# Nanobody swaps against a DUF3718 domain-containing protein from Vibrio

The target is a DUF3718 domain-containing protein from Vibrio, and the binder is a 120-residue nanobody. Structures and binding outcomes alike are computed, not measured, so each effect below is a prediction. Residues are numbered sequentially along each chain.

Target sequence: MGKIIISLLFLTNLSHANEMVNEYKKLSSDFIVEYIKGSDNAKEIALKQLDVDPSDSAALLRLSISLDDKQCKNIKNYYLELGSENEIQDISRAIIQRRCHFK

Starting binder sequence: EVQLVESGGGLVQAGGSLRLSCAASGFTFGILKSTWYRQAPGKEREWVAAILSDGTTVYADSVKGRFTISRDNSKNTVYLQMNSLKPEDTAVYYCNVEGFDSDRDLGEYWGQGTQVTVSS

Predicted starting complex, target first:
């Protein structure tokens, strides 16, 4: 009985995890399409991913490359708190600094 | 200095395969995005496939399941594997690379293009 219950929980957790991965991949793919088109929707997708996980370095990079001048005031506090934990964060910080003219 | 070297185009029969390469140099802080575009005679240039630095890929509907974009980071080279080629895939294929130089300047660069011709 314990093995059966554990197996059902495991299968349910795998199905939910797979659905979340598929949704994330779809948002990431949609971002590329919108970014290539120069659409303002690209940054909204990146913001949606950051709302789910503020530590998502890939979403941070997506935001940084789709950012326009209007967003700079809104992200300054986030920029000041960015770490240097990986190369993606370093690249993202450099892009934000340049586009927003942060010191 | 940023340089892009495209290769792998040519003449192939329908149903055949080709592998395009785009070797990039001069991107000191890496390549952010690589995109393959194509332009057939008398048509506007259209994107075909793209890959971001995090490995995320996207394909135009017309090539899904037949084309695969991939990257070798050790060589700074992006590939387009084209399988099950059709005459309508005939075009000049362009590599477009967006990345960072030694001054952390984000730049967008284009290759000169490579001809792909698919005969029936």
């Amino acid at each position: 009985m314990g093995k059966i219950i554990i197996s059902l929980l495991f299968l349910t957790n795998l199905s939910h995890a797979n659905e979340m991965v598929n949704e994330y991949k779809k948002l990431s793919s949609d971002f590329i399409v919108e970014y290539i088109k120069g659409s303002d929707n690209a940054k909204e997708i990146a913001l949606k991913q950051l709302d789910v996980d503020p530590s998502d370095s890939a979403a941070l990079l997506r935001l940084s490359i789709s950012l326009d001048d209007k967003q700079c005031k809104n992200i300054k506090n986030y920029y000041l708190e960015l770490g240097s934990e990986n190369e993606i964060q370093d690249i993202s910080r450099a892009i934000i600094q340049r586009r927003c003219h942060f010191k | 200095e940023v340089q892009l070297v495209e290769s792998g185009g040519g003449l192939v029969q329908a149903g055949g395969s080709l592998r395009l390469s785009c070797a990039a140099s001069g991107f000191t802080f890496g390549i952010l995005k690589s995109t393959w575009y194509r332009q057939a005679p008398g048509k506007e240039r259209e994107w075909v496939a793209a890959i971001l630095s995090d490995g995320t890929t996207v394909y135009a509907d017309s090539v899904k399941g037949r084309f695969t974009i991939s990257r070798d980071n050790s060589k700074n080279t992006v590939y387009l594997q084209m399988n099950s080629l059709k005459p309508e895939d005939t075009a000049v294929y362009y590599c477009n690379v967006e990345g960072f130089d030694s001054d952390r300047d984000l730049g967008e660069y284009w290759g000169q293009g490579t001809q792909v011709t698919v005969s029936s």

## The site

The binder sits on helices of the target. The surface is largely greasy, built from I32, V33, I36, L61, I65, I91 and I95, with Y35 among them, S28 and S29 at one end, and positive charges at R62 and R98.

In the starting binder, CDR1 places L32 on L61 and I65, and K33 on Y35. Framework W47 covers V33 and I36. In CDR2, L52 lies against F31 and I32, D54 forms a salt bridge with R62, T56 hydrogen-bonds to R62 while touching S28 and I32, and V58 meets I32. In CDR3, E98 hydrogen-bonds to Y35, F100 packs against I91 and I95, and D105 forms a salt bridge with R98. Each step below is compared with the running best, which at first is this starting binder.

## A50→S

The first swap is in CDR2, where A50 makes only slight contact with the target's I32 and I36. After A50→S, the predicted affinity for the target is lower, and the running best stays as it is. The model does not place S50 reliably, so its contacts cannot be described. A likely reason is that serine brings a polar group to a spot facing two isoleucines.

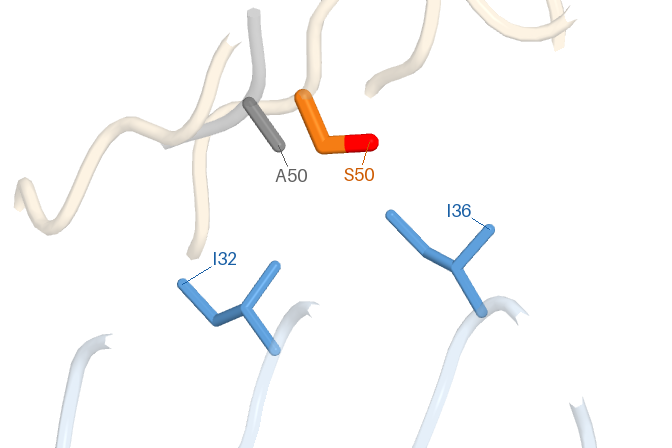
Close-up of A50→S, with the old side chain gray, the new one orange, and target residues I32 and I36 blue. In every panel, a dashed line is a polar contact in that particular model; the description keeps to bonds found in a majority of the models.

## L32→K with F100→V

This step pairs a CDR1 swap with a CDR3 swap. L32 packs against the target's L61 and I65, and F100 against I91 and I95. L32→K with F100→V vs. the running best, predicted binding: advantage to the running best, which is kept. Neither new side chain has a dependable placement. Lysine's charge probably suits the greasy L61 and I65 poorly, and valine offers less surface than phenylalanine, but the step cannot divide the loss between them.

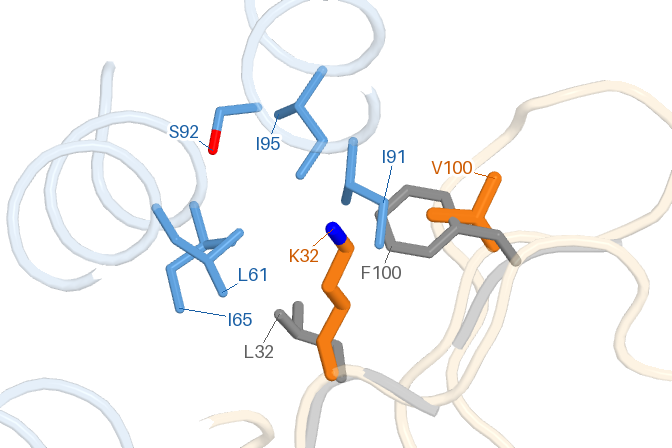
Close-up of L32→K and F100→V, laid onto the earlier design's pose, with target residues L61, I65, I91, S92 and I95.

## E108→Q

E108 lies late in CDR3 and has no steady contact with the target. The swap to glutamine removes its negative charge and keeps a similar size. The E108→Q variant is scored, and the predicted verdict is detrimental; the running best is unchanged. Q108 is not placed with confidence either, and the contacts do not explain the result.

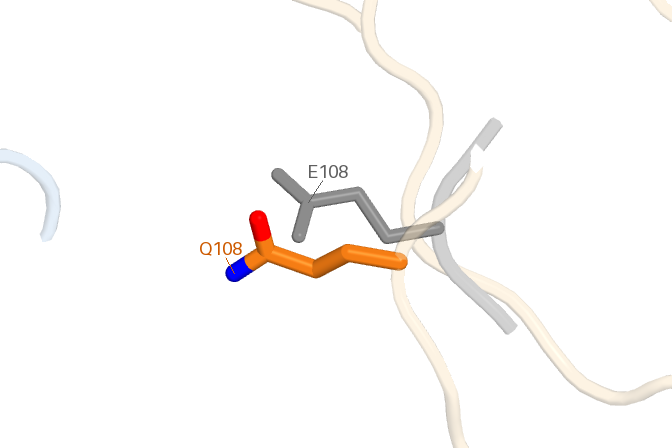
Close-up of E108→Q, with no target residue close enough to be drawn.

## S53→F with T56→I and D103→H

Two swaps fall in CDR2 and one in CDR3. S53 only grazes the target's L61. T56 touches S28 and I32 and hydrogen-bonds to R62. D103 reaches R98 through a backbone hydrogen bond. With all three introduced, the predicted affinity of the binder for the target rises by a large margin, and the variant becomes the running best.

F53 now packs against A58 and L61. I56 gives up the bond to R62 but covers S28, S29 and I32, while H103 keeps only a faint contact with R98. Nearby, V58 gains contact with S29 and V33. Added hydrophobic surface in CDR2 is the likely reason, though the three swaps are not separated here.

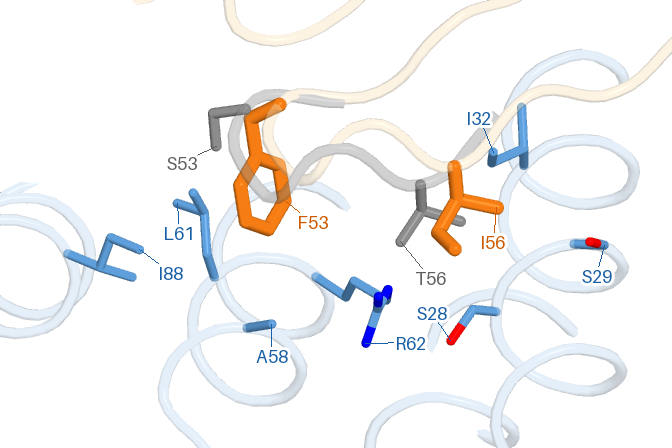
Close-up of S53→F and T56→I, with target residues S28, S29, I32, A58, L61, R62 and I88.

## F29→H

F29, in CDR1, packs against the target's I91. The swap offers a smaller, more polar ring. After F29→H, the predicted affinity for the target is about the same, so the running best stays. H29 hydrogen-bonds to E87 instead of resting on I91. The polar contact may roughly repay the lost greasy one.

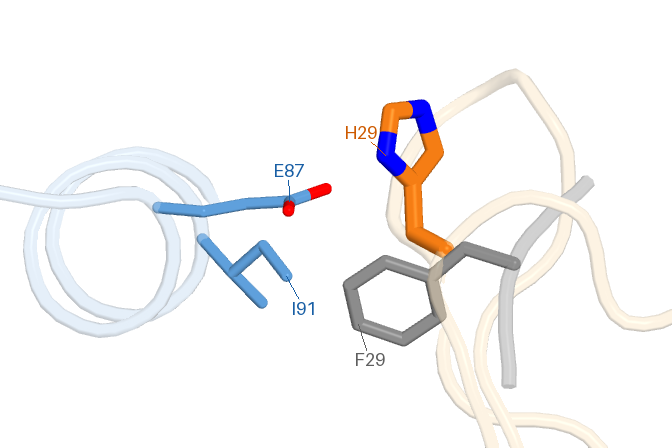
Close-up of F29→H, with target residues E87 and I91.

## F53→S with R104→G and D105→E

One CDR2 position and two CDR3 positions change together. F53 packs against the target's A58 and L61, R104 has a marginal contact with R98, and D105 holds a salt bridge with R98. F53→S with R104→G and D105→E vs. the running best, predicted binding: a large advantage to the running best, which is retained. None of the three new residues is placed reliably. Losing the broad phenylalanine surface may contribute, but changes at R104 and D105 could matter too.

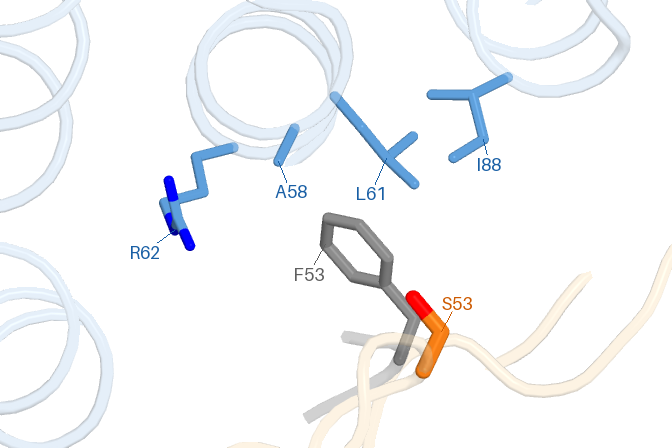
Close-up of F53→S, laid onto the earlier design's pose, with target residues A58, L61, R62 and I88.

## L52→V

L52, in CDR2, packs against the target's F31 and I32. Valine is also greasy but slightly smaller. The L52→V variant is scored, and the predicted verdict is strongly detrimental; the running best holds. V52 has no trustworthy placement, so the contacts leave this large drop unexplained.

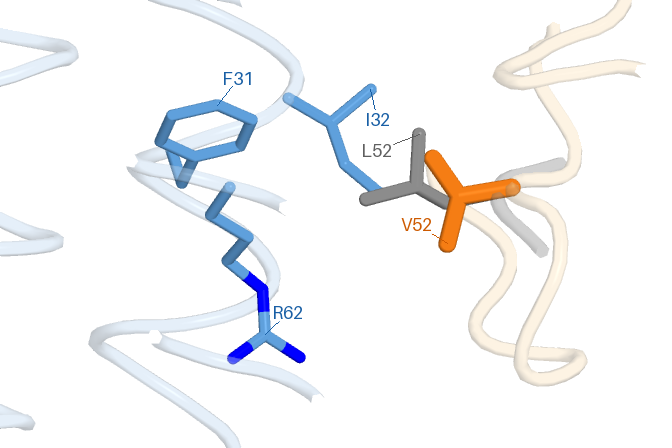
Close-up of L52→V, laid onto the earlier design's pose, with target residues F31, I32 and R62.

## V58→A

V58, in CDR2, touches the target's S29, I32 and V33. The swap to alanine trims the side chain. With V58→A introduced, the predicted affinity of the binder for the target rises, and the variant becomes the running best. A58 keeps only I32, but the backbone of neighboring T57 now hydrogen-bonds to S29. The smaller side chain may leave room for that bond, which would offset the lost packing.

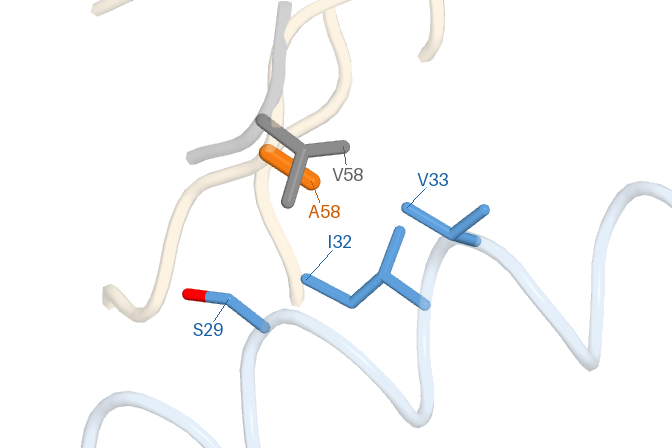
Close-up of V58→A, with target residues S29, I32 and V33.

## L52→Y with T57→L and L106→M

Two CDR2 swaps join one in CDR3. L52 packs against the target's F31, I32 and R62, T57 offers its backbone hydrogen bond to S29, and L106 rests on I65. After the three swaps, the predicted affinity for the target is far lower, and the running best is kept.

Y52 still meets F31 and I32 but trades R62 for I65. L57 keeps the backbone bond, and M106 has only loose contact with Y35, I65 and R99. F29 gains contact with E87 and I91, and the backbone of R104 bonds to R98, while E98 loses its packing on Y35. Weaker contact at position 106 may contribute, but these changes do not account clearly for so large a fall.

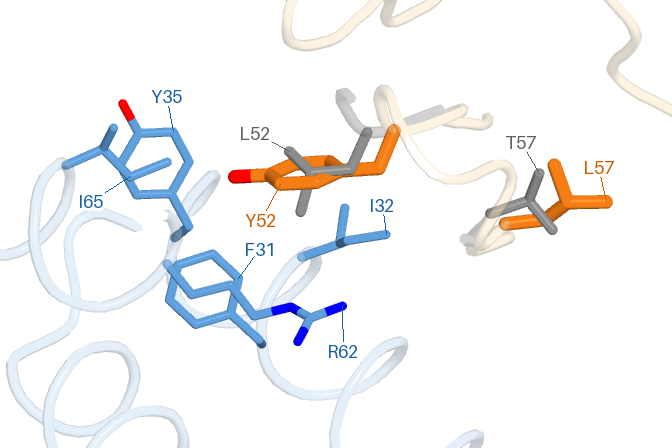
Close-up of L52→Y and T57→L, with target residues F31, I32, Y35, R62 and I65.

## K33→M with A58→V

K33, in CDR1, packs against the target's Y35, and A58, in CDR2, touches I32. This step removes the lysine's charge and restores valine at position 58. K33→M with A58→V vs. the running best, predicted binding: close to a tie, and the running best remains. M33 reaches both Y35 and I36, and V58 again covers S29, I32 and V33, but the T57 backbone bond to S29 disappears. Added packing may balance the lost bond; the two swaps cannot be judged separately.

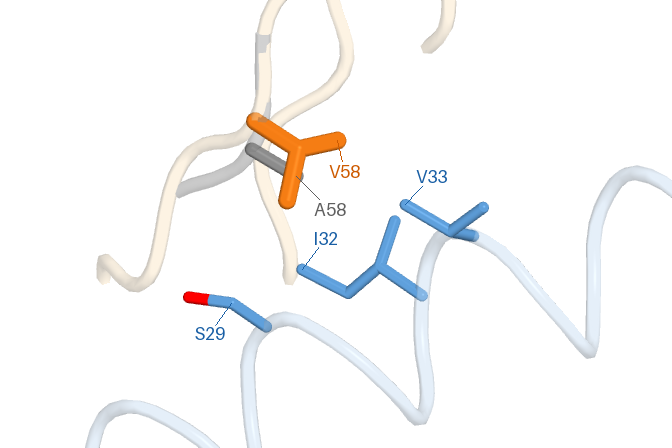
Close-up of A58→V, with target residues S29, I32 and V33.

## K33→L

Here K33, still packed against the target's Y35, changes alone. The K33→L variant is scored, and the predicted verdict is beneficial; it becomes the running best. L33 packs against the same tyrosine. The likely gain is from placing an uncharged, greasy side chain beside an aromatic ring.

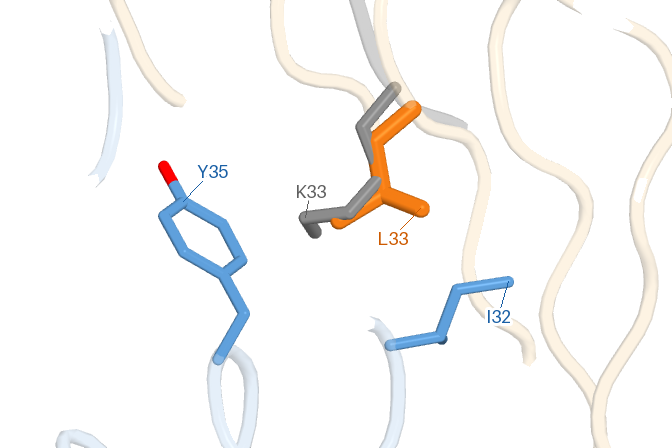
Close-up of K33→L, with target residues I32 and Y35.

## L32→F with L33→Y

Two adjacent CDR1 residues become aromatic. L32 packs against the target's L61 and I65, and L33 against Y35. With both swaps introduced, the predicted affinity of the binder for the target falls, and the running best stays.

F32 exchanges L61 for I95, while Y33 keeps Y35. Elsewhere, F100 gains A94 but loses I91, L106 gains I95, and L52 loses F31. The bulkier rings may disturb neighboring contacts, though the step does not show which one matters more.

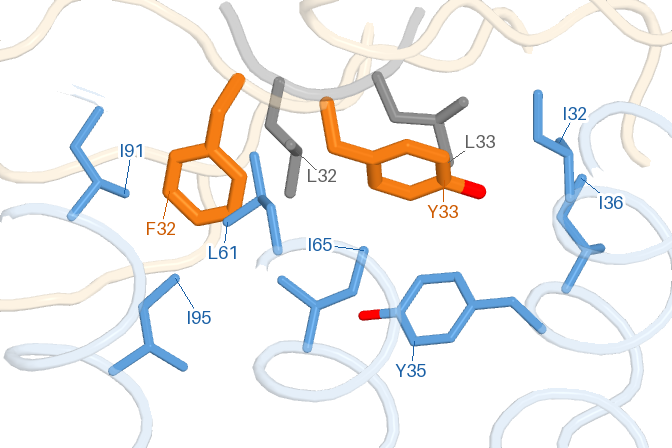
Close-up of L32→F and L33→Y, with target residues I32, Y35, I36, L61, I65, I91 and I95.

## L32→R with F100→P and R104→N

L32 packs against the target's L61 and I65, F100 against I91 and I95, and R104 lightly brushes I91, A94 and I95. After these three swaps, the predicted affinity for the target is lower, and the running best is unchanged. R32 has no steady contact, P100 keeps only I95, and N104 packs against A94. F53 also loses I88. Reduced greasy contact is a plausible cause, shared among the swaps.

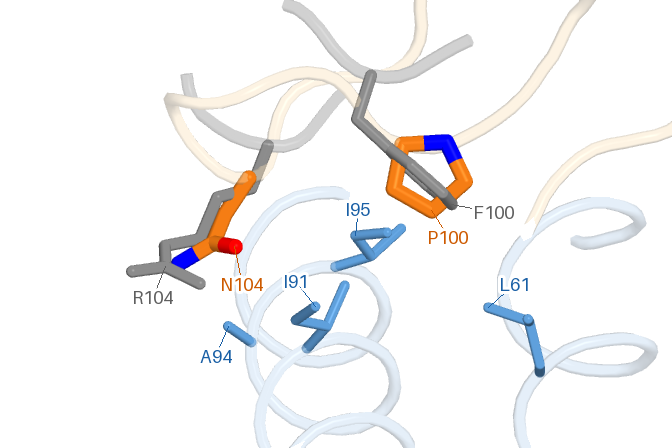
Close-up of F100→P and R104→N, with target residues L61, I91, A94 and I95.

## A58→P

A58 touches the target's I32, beside the T57 backbone bond to S29. A58→P vs. the running best, predicted binding: advantage to the running best, which is kept. P58 packs against I32 and V33, but the T57 bond is lost. Proline's rigid ring may be incompatible with that bond, and the extra packing does not appear to compensate.

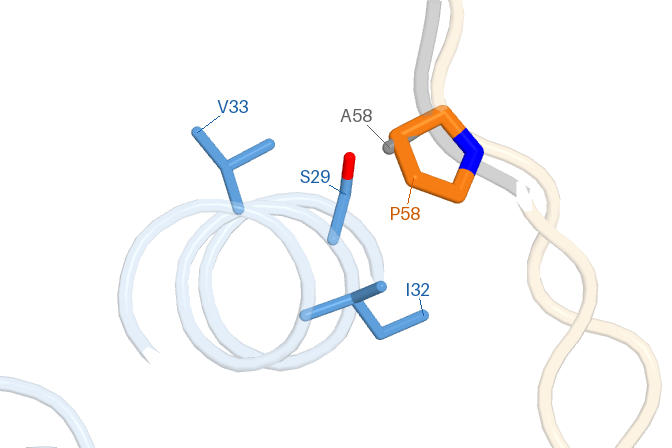
Close-up of A58→P, with target residues S29, I32 and V33.

## L33→K with F53→L and R104→P

L33 packs against the target's Y35, F53 against A58, L61 and I88, and R104 has light contact with I91, A94 and I95. The variant with all three swaps is scored, and the predicted verdict is detrimental; the running best stays.

K33 still meets Y35. L53 covers L61 and I91 but leaves A58 and I88, and the backbone of P104 hydrogen-bonds to R98. L32 gains I95, while I56 loses S29 and F100 loses I91. The returned charge at 33 and smaller side chain at 53 may both cost binding, but their shares are unknown.

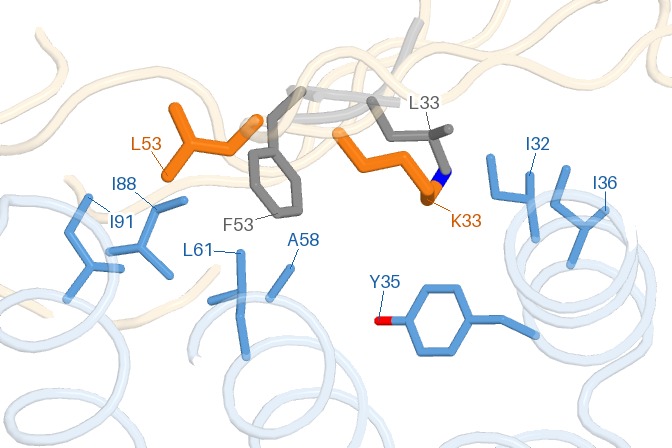
Close-up of L33→K and F53→L, with target residues I32, Y35, I36, A58, L61, I88 and I91.

## L106→R

L106, in CDR3, lightly touches the target's Y35, I65 and R99. Arginine is longer and positively charged. With L106→R introduced, the predicted affinity of the binder for the target holds roughly steady, so the running best remains. R106 hydrogen-bonds to Y35 and to the backbone of I65, and packs against I65; F53 also gains R62. These new contacts may be offset by the cost of placing another positive charge near R99.

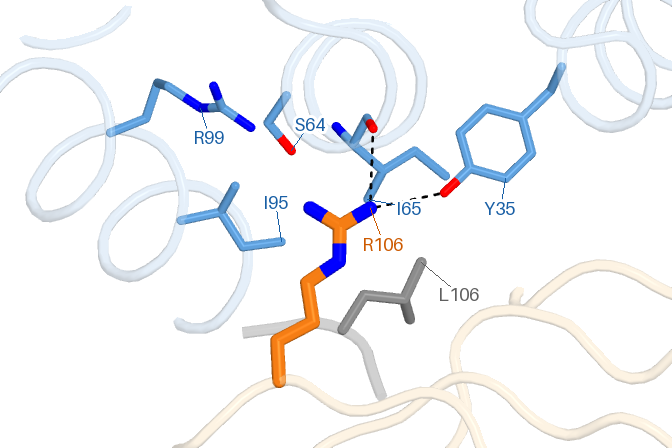
Close-up of L106→R, with target residues Y35, S64, I65, I95 and R99.

## L52→S with G99→N

L52 packs against the target's F31, I32 and R62, while G99, in CDR3, has no steady contact. This step makes position 52 small and polar and gives position 99 a side chain. After L52→S with G99→N, the predicted affinity for the target is higher, and the variant becomes the running best.

S52 barely meets I32, and N99 still has no steady contact. Elsewhere, F100 gains A94 and D105 adds packing to its contact with R98. Those gains may help, but the contacts do not fully explain the result, and neither swap can claim it alone.

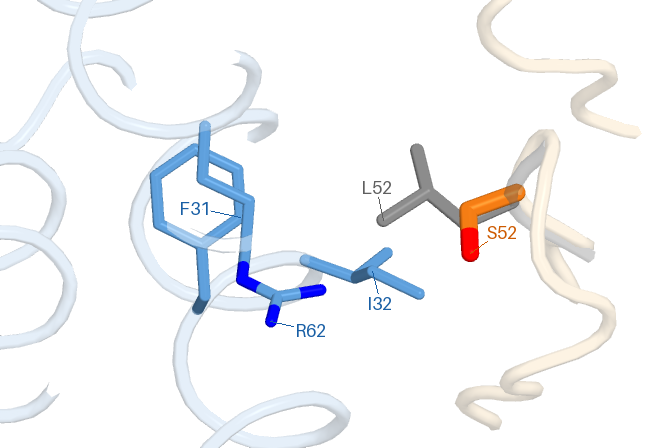
Close-up of L52→S, with target residues F31, I32 and R62.

## The final design

The last running best is the overall best. It carries K33→L, L52→S, S53→F, T56→I, V58→A, G99→N and D103→H, and its predicted binding is far better than the starting binder's.

Final binder sequence: EVQLVESGGGLVQAGGSLRLSCAASGFTFGILLSTWYRQAPGKEREWVAAISFDGITAYADSVKGRFTISRDNSKNTVYLQMNSLKPEDTAVYYCNVENFDSHRDLGEYWGQGTQVTVSS

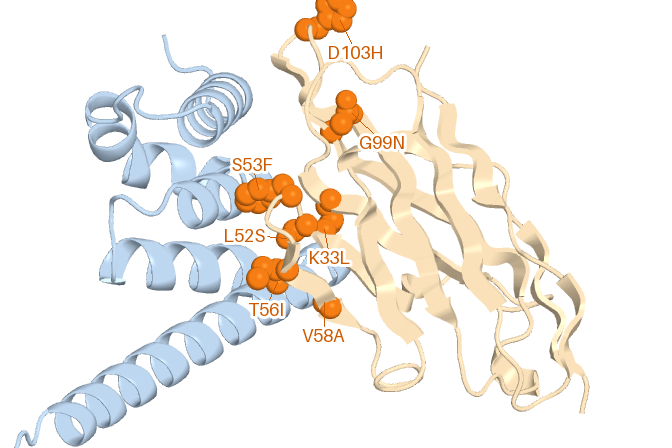
The whole final complex, with the target pale blue, the binder pale orange, and side chains that differ from the start shown as orange spheres.

## What this target wants from a binder

The predictions favor a greasy CDR2 surface anchored by F53 on the target's A58, L61 and I88, and I56 on K25, S28, S29 and I32. Both arrive in a strongly favorable step, but with D103→H alongside. Later swaps of F53 to serine or leucine accompany losses, again in company, so a large aromatic at 53 is well supported but not proven alone.

At position 58, small is favored: alanine beats valine and proline in single swaps, and it coincides with the T57 backbone bond to S29. At position 33, leucine beats lysine beside Y35 when tested alone. Leucine at 32 and phenylalanine at 100 are worth keeping against the greasy helices, since every replacement tried accompanies a loss, though always with other swaps.

The charged partners also deserve care. D54 pairs with R62, D105 with R98, and E98 hydrogen-bonds to Y35. D54 and E98 are never varied, and D105 changes only within a larger losing step, so keeping them is sensible rather than demonstrated. W47, on V33 and I36, is likewise untested.

Position 52 resists a simple rule: valine alone is far worse, tyrosine falls within a far worse step, yet serine with N99 is better. Position 106 tolerates arginine. The predictions advise against serine at 50 and glutamine at 108, the latter for no visible reason. Overall, they favor broad greasy contact in CDR2 and CDR3, a small residue at 58, and acidic side chains kept opposite the target's arginines.